The target is an HTH arsR-type domain-containing protein from Agromyces.

Target sequence: MDPAAHPFAVLADPIGRRIVEVLAVGEHSAATLVEVLGMEFGLSRTAVSHRLGTLRRLGVVSAGVDPAEPRSRSYRLEHEFVGALEAETERVLRAFDHRYGSAERRAPLVDPPRPCRRIGGDDPESSCAAWRT

Starting binder sequence: RSAREEFEELFQFLRILILIKARRAAERNGENAEEEIEEIARELEEAARQIDDPDEMYDFIREVRRIARRLA

Predicted structure:
């Protein structure tokens, strides 16, 4: 893997991280990314386009034609980048556990974290329940 | 590096994975849940900011990881 394409290298850059965050929740046009990054970081249209081109060449994002707007490119995260992020996150989590865990680890929380309760409304068979182990 | 710094880094990676997986799950159900997913992400960030104890940081990270794996 190209070191520059490594998930942690990509996400260490605030601009690259923001692009990944926006694309995590859906496919979006270059125009949307220009608008968000221009507002948040003061980047020009050209600077955003250059960064998207770099991320595309690194295999982080891909671009396609939007069927609803054929003259516009639609961006999404590459499947292999997401897989690499999953693998590296698991590796780091194991290292984190090794440094800060103990044989007498505190008992896990009995209840789920508060955000999980809200997702499914009141029904324990809801989407929130599907997100719990 | 401090436990706080490692927690925040790891939490950010897991948060992005949850966004991706929740979107995919919504798409599999034929739903557009982008706003709901963003709301969940904001709630996770708020919860993460309120955690000061290293044991709670570890437990929170494990719970977030479990959520992310469940969505896969």
């Amino acid at each position: 893997m190209d070191p520059a394409a490594h998930p942690f290298a990509v996400l260490a850059d605030p601009i690259g991280r923001r692009i990944v965050e926006v694309l995590a929740v859906g496919e979006h046009s270059a125009a949307t990314l220009v608008e968000v990054l221009g507002m948040e970081f003061g980047l020009s249209r050209t600077a955003v386009s250059h960064r998207l081109g770099t991320l595309r060449r690194l295999g982080v994002v891909s671009a396609g034609v939007d069927p609803a707007e054929p003259r516009s490119r639609s961006y999404r995260l590459e499947h292999e980048f997401v897989g690499a992020l999953e693998a590296e996150t698991e590796r780091v989590l194991r290292a984190f556990d090794h440094r800060y865990g103990s044989a007498e680890r505190r008992a896990p929380l009995v209840d789920p974290p508060r955000p999980c309760r809200r997702i499914g409304g009141d029904d324990p068979e809801s989407s929130c329940a599907a997100w719990r182990t | 590096r401090s436990a706080r710094e490692e927690f925040e880094e790891l939490f950010q990676f897991l948060r992005i994975l949850i966004l991706i997986k929740a979107r995919r799950a919504a798409e599999r159900n034929g739903e557009n849940a982008e706003e709901e997913i963003e709301e969940i992400a904001r709630e996770l960030e708020e919860a993460a900011r309120q955690i000061d104890d290293p044991d709670e940081m570890y437990d929170f990270i494990r719970e977030v990881r479990r959520i992310a794996r469940r969505l896969a």

Every structure and effect on binding described here is a computed prediction, presumably reasonable but not measured.

## Mutant 1: binder Leu17

L17R against the incumbent, for now the starting design: the predicted advantage goes to the incumbent. Leu17, in the binder's first helix, packs against target Leu85, Glu86 and Thr89. Arginine yields no reliable pose, so we can only infer that a long, charged side chain suits this partly hydrophobic patch poorly. The edit is dropped, as is any that fails to beat the incumbent.

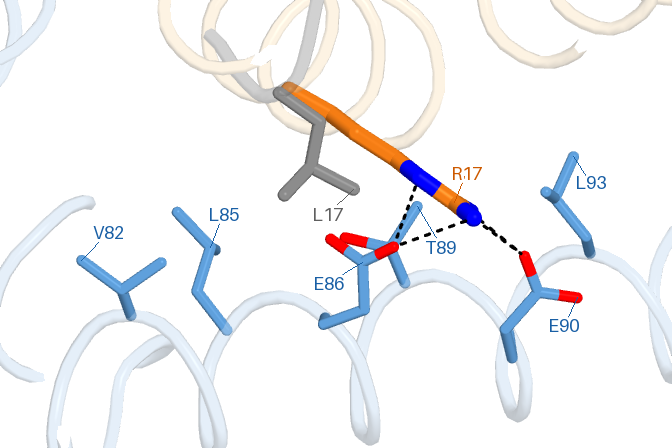
L17R, with the old side chain in gray, the new one in orange and target residues, including Leu85, Glu86 and Thr89, in blue. The close-ups each come from a single predicted structure, whose polar contacts are dashed; the discussion ignores those that don't recur across predictions.

## Mutant 2: binder Glu6

When E6D is modeled, the stability of the complex is essentially unaffected. Glu6, early in helix 1, forms a salt bridge with target Arg99 and a hydrogen bond with Tyr100. Aspartate keeps both and also touches Phe96, so the shorter acid seems to do the same job. Glu6 stays.

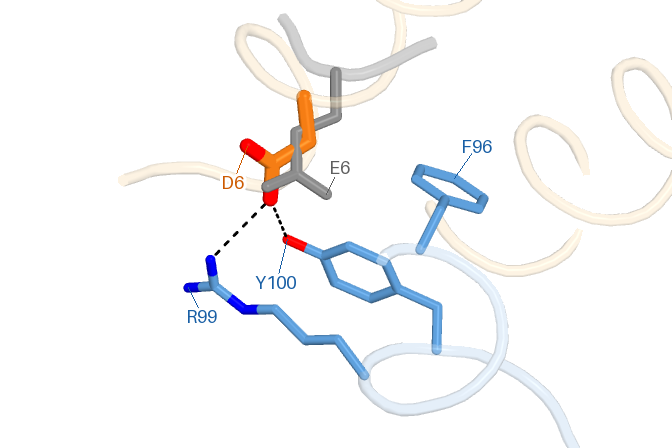
E6D beside target Phe96, Arg99 and Tyr100.

## Mutant 3: binder Phe7

Swap in F7L and the binder is predicted to end up stronger. Phe7 has no persistent contact with the target, whereas leucine packs against target Phe96. The smaller, flexible side chain probably fits that ring better, enough to offset a few contacts lost elsewhere. This mutant becomes the incumbent.

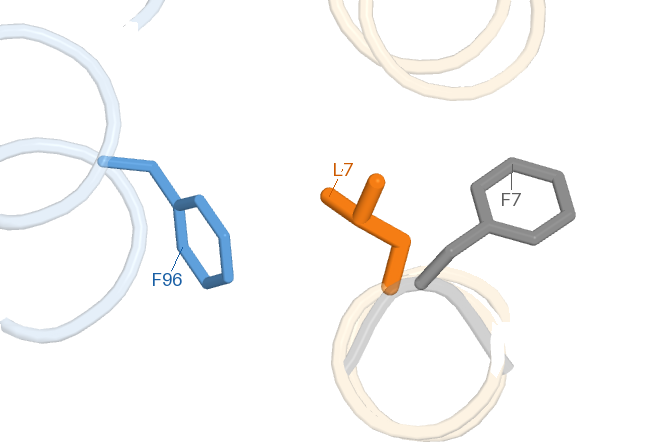
F7L beside target Phe96.

## Mutant 4: binder Glu8

Against the incumbent, E8K loses on predicted affinity. Neither glutamate nor lysine at this helix 1 position stays in contact with the target, yet the binder's pose shifts. The contacts do not explain the loss.

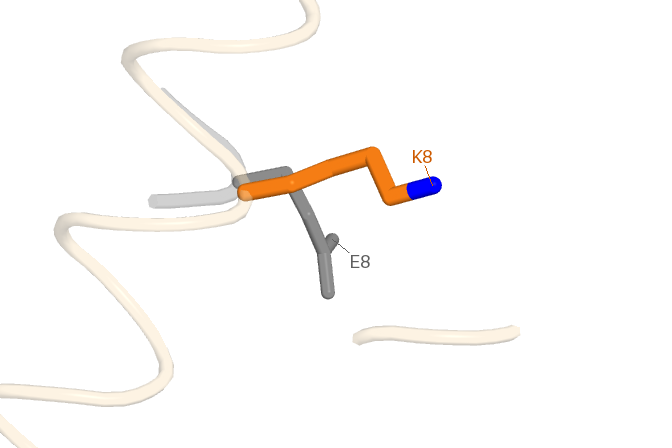
E8K, with no target residue close enough to be drawn.

## Mutant 5: binder Arg15

With R15P, binding is expected to fall far below the incumbent's. Arg15 makes a salt bridge to target Glu21 from the middle of helix 1, and with proline no trustworthy pose emerges. Proline removes the charge and probably also distorts this central binding helix.

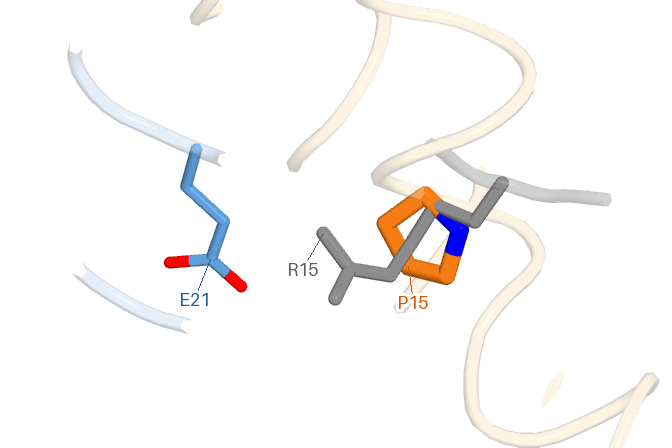
R15P beside target Glu21.

## Mutant 6: binder Ala3

The A3V mutant may well bind far more tightly than the incumbent, by prediction. Ala3, at the start of helix 1, makes no lasting contact, and valine only grazes target Phe96, Arg99 and Tyr100. The pose shifts, however, and at the other end of the helix binder Ala22 and Ala25 now pack against target Trp131, while binder Asn29 hydrogen-bonds to the backbone of target Ala130. The gain probably owes more to this reseating than to valine's own contacts. A3V joins F7L in the incumbent.

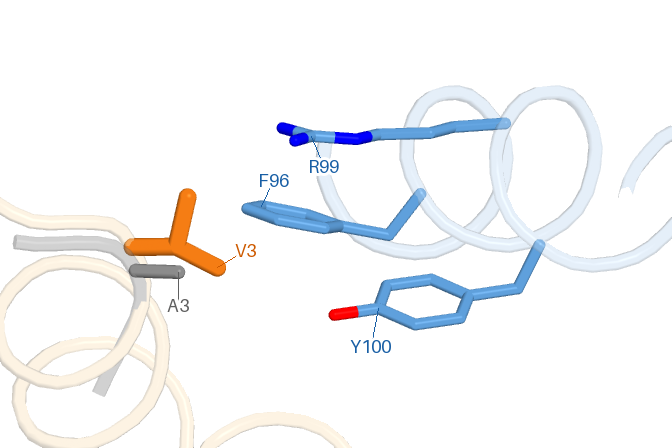
A3V beside target Phe96, Arg99 and Tyr100.

## Mutant 7: binder Gln12 and Lys21

Q12D+K21Q versus the incumbent: a large predicted advantage to the incumbent. Binder position 12 has no regular target contact before or after. At position 21, lysine's salt bridge to target Glu86 becomes a neutral hydrogen bond. The binder moves, losing the new contacts with target Trp131 and Ala130. We cannot assign the loss to either edit alone.

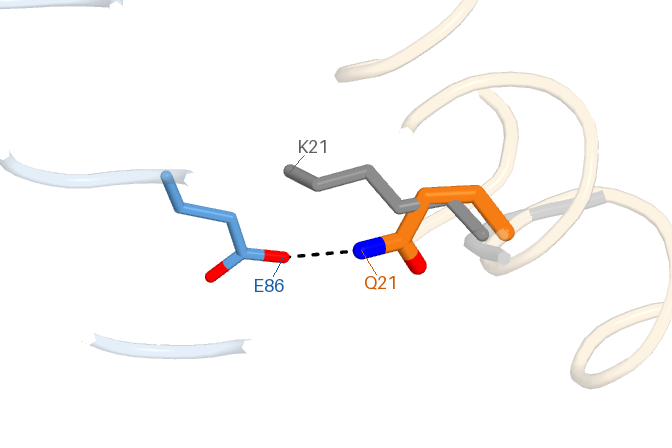
K21Q beside target Glu86.

## Mutant 8: binder Glu43

When E43W is modeled, the complex is strongly destabilized. Glu43, in helix 2, forms salt bridges with target Arg114 and Arg118 and rests against Pro115. Tryptophan instead packs against target Val110, Asp111, Pro113 and Trp131, in a shifted pose where binder Ala22 and Ala25 leave Trp131. The added packing apparently cannot replace an acid facing two arginines.

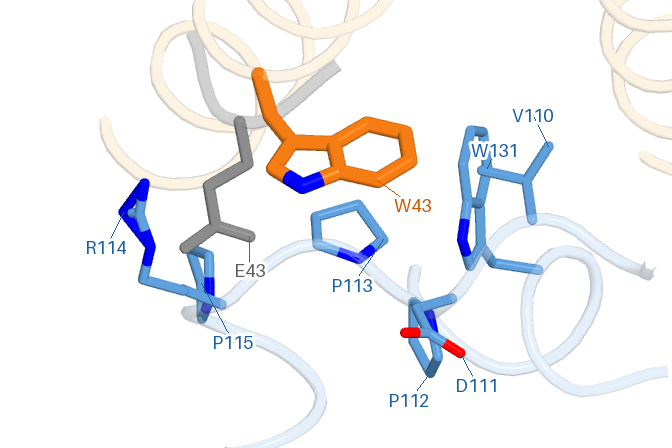
E43W with the target stretch from Val110 to Pro115, and Trp131.

## Mutant 9: binder Arg15

Swap in R15K and the modeled binder ends up much weaker. Lysine keeps the salt bridge to target Glu21, but the pose changes and contacts with target Trp131 and Ala130 are lost. Charge alone therefore seems insufficient; arginine's reach and flat guanidinium group may help set the helix in place.

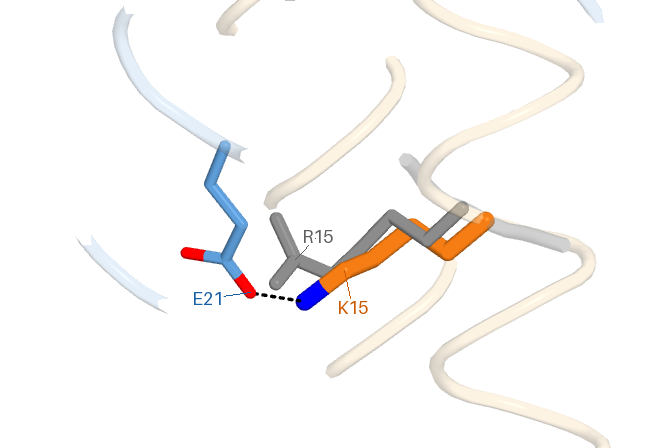
R15K beside target Glu21.

## Mutant 10: binder Leu17 and Ile37

Against the incumbent, L17I+I37A loses on computed affinity. Isoleucine at 17 retains target Leu85 and Glu86 but gives up Thr89. In helix 2, Ile37 packs against target Trp131, whereas alanine merely brushes Val25. Binder Ala22, Ala25 and Asn29 also lose their contacts around Trp131. Either edit could be responsible.

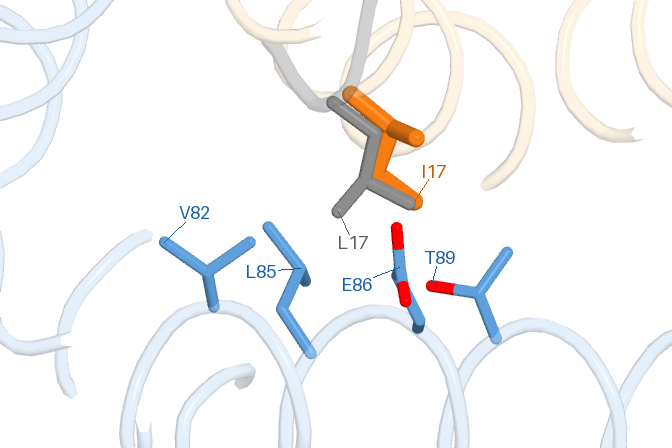
L17I with target Val82, Leu85, Glu86 and Thr89.

## Mutant 11: binder Leu44

With L44A, binding is expected to decrease sharply. Leu44, in helix 2, lies against target Pro115. Alanine touches target Trp131 instead, in an altered pose that again strips binder Ala22, Ala25 and Asn29 of their contacts. Leucine's bulk probably helps hold this part of the target in register.

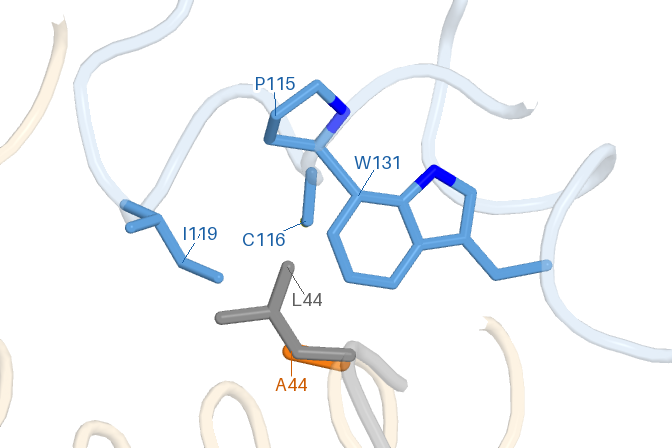
L44A with target Pro115, Cys116, Ile119 and Trp131.

## Mutant 12: binder Phe13 and Leu17

F13S+L17I may well bind more tightly than the incumbent, according to the prediction. Phe13 packs against target Phe8, Leu11, Leu85 and Thr89. Serine gives up both leucines but keeps Phe8 and Thr89, and adds a hydrogen bond to the latter. Ile17 retains all three of leucine's partners.

Nearby, binder Glu9, Leu10 and Gln12 gain packing against target Phe8, Thr89 and Arg17, respectively, although the salt bridges to target Glu86 and Glu90 disappear. Helix 1 may be settling closer, but neither edit is tested alone, so the credit belongs to the pair. Both enter the incumbent.

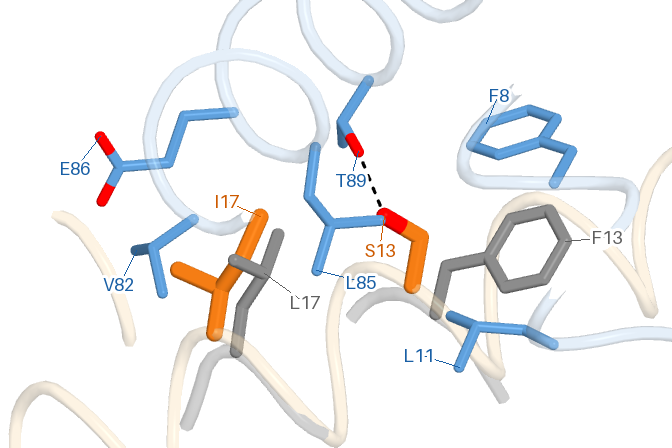
F13S+L17I with target Phe8, Leu11, Leu85, Glu86 and Thr89.

## Mutant 13: binder Glu43

E43L versus the incumbent: the computed advantage lies with the incumbent. Leucine gives up the salt bridges to target Arg114 and Arg118 and the packing on Pro115, finding no stable replacement, and the pose shifts. As with tryptophan, the likely problem is removing an acid from a basic patch.

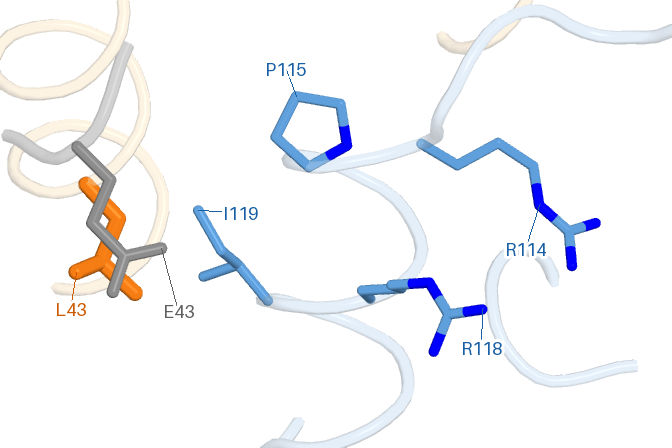
E43L with target Arg114, Pro115, Arg118 and Ile119.

## Mutant 14: binder Glu34

When E34K is modeled, the complex is destabilized. Glu34, at the start of helix 2, packs against target Val25; lysine keeps that contact and adds His28. Elsewhere, binder Arg70 loses its salt bridge to target Asp122, but the local contacts offer no clear explanation.

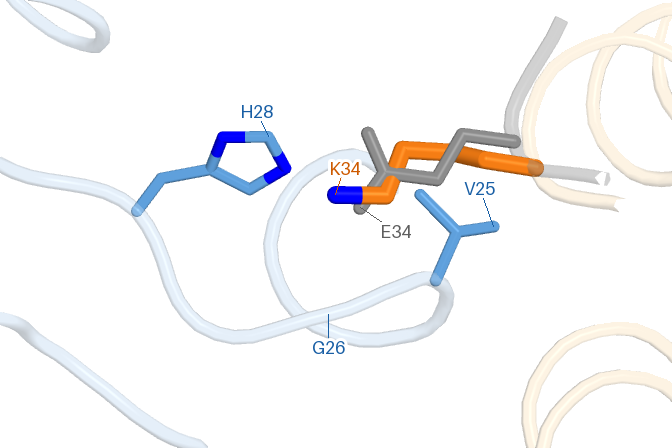
E34K with target Val25, Gly26 and His28.

## Mutant 15: binder Asp55

Swap in D55Q and the binder is predicted to be weaker. Asp55, in helix 3, has a backbone hydrogen bond with target Arg106. Glutamine holds no contact, the pose moves, and helix 1 loses packing against target Glu21 and Leu93. A short acid plausibly suits this arginine-bearing target loop better than a longer, neutral amide.

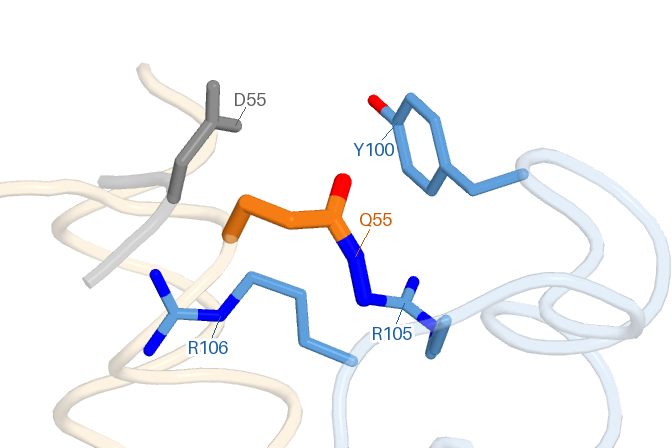
D55Q with target Tyr100, Arg105 and Arg106.

## Mutant 16: binder Glu6

Against the incumbent, E6I loses on predicted affinity. Isoleucine preserves the packing against target Phe96 but cannot form the salt bridge to Arg99, and the shifted binder loses contacts with target Leu93 and Trp131. Since aspartate was tolerated, the charge appears to matter more than side-chain length.

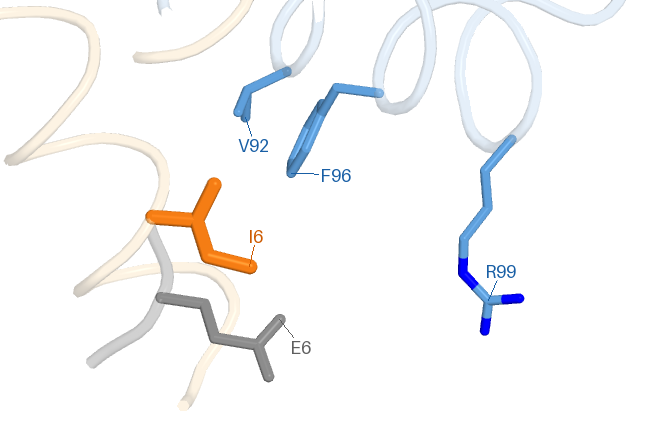
E6I with target Val92, Phe96 and Arg99.

## Mutant 17: binder Ile37

With I37A, binding is expected to decrease. Ile37 now packs against both target Val25 and Trp131, and alanine holds neither; several helix 1 contacts also go. A large hydrophobic side chain seems needed to span the two. This suggests that I37A contributed to the predicted loss in mutant 10, though the background differs.

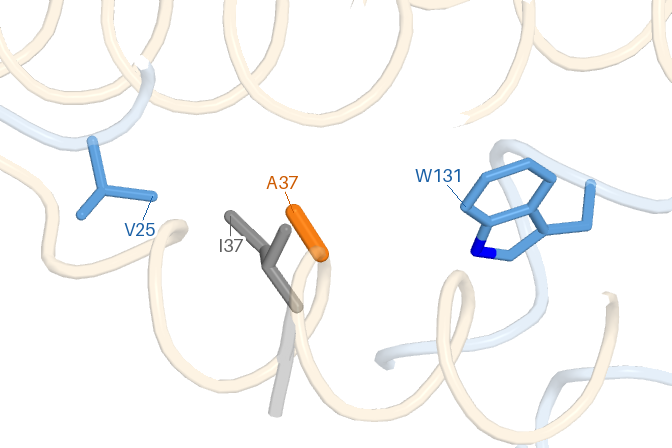
I37A with target Val25 and Trp131.

## Mutant 18: binder Arg15

R15W may well bind far less tightly than the incumbent, as modeled. Tryptophan still packs against target Glu21, but a hydrogen bond replaces the salt bridge. The pose shifts and contacts with target Leu93 and Trp131 are lost. Even relieving the like-charge approach to target Arg17 does not compensate, so arginine's charge and shape probably both count.

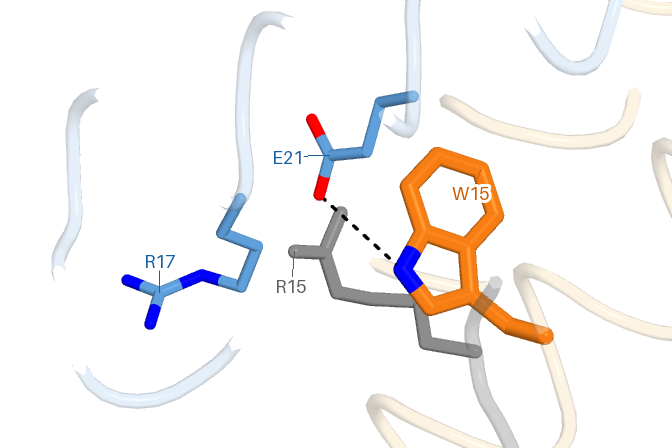
R15W with target Arg17 and Glu21.

## The final design

The best design is mutant 12, carrying A3V+F7L+F13S+L17I. It is predicted to bind far better than the starting design, with a confidently modeled interface.

Final sequence: RSVREELEELFQSLRIIILIKARRAAERNGENAEEEIEEIARELEEAARQIDDPDEMYDFIREVRRIARRLA

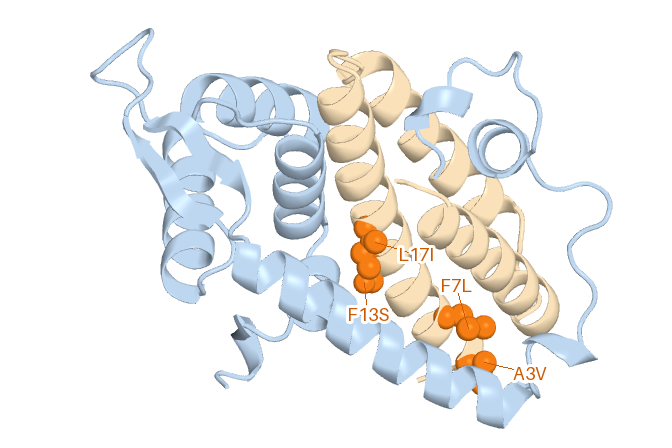
The whole final complex, with the target in pale blue, the binder in pale orange and the side chains that differ from the start as orange spheres.

## What this target wants

The predictions favor a first helix that lays aliphatic side chains along the target's hydrophobic surface. Binder Val3 and Leu7 meet target Tyr100 and Phe96; Leu10 and Leu14 cover Thr89 and Leu93; Ile16, Leu19 and Ile20 lie against Val20, Ala24, Val25 and Val82. Of these, only positions 3 and 7 were varied. Binder Ser13 and Ile17 are favored as a pair near target Thr89, so a bigger side chain is not always better.

The target's C-terminal region provides a second grip. Binder Ala22 and Ala25 pack against target Trp131, contacts that many mutants with weaker predicted binding lose. Helix 2 appears to need hydrophobic bulk at Ile37, against target Val25 and Trp131, and at Leu44, against target Pro115.

Among charged residues, the predictions favor arginine specifically at binder position 15, facing target Glu21. They favor acids at 6, facing target Arg99, at 43, facing Arg114 and Arg118, and at 55, near Arg106. They disfavor neutralizing those acids, any tested replacement of Arg15, arginine at 17, and trimming 37 or 44 to alanine. Lysine at 8 or 34 is also disfavored, for reasons the contacts leave open.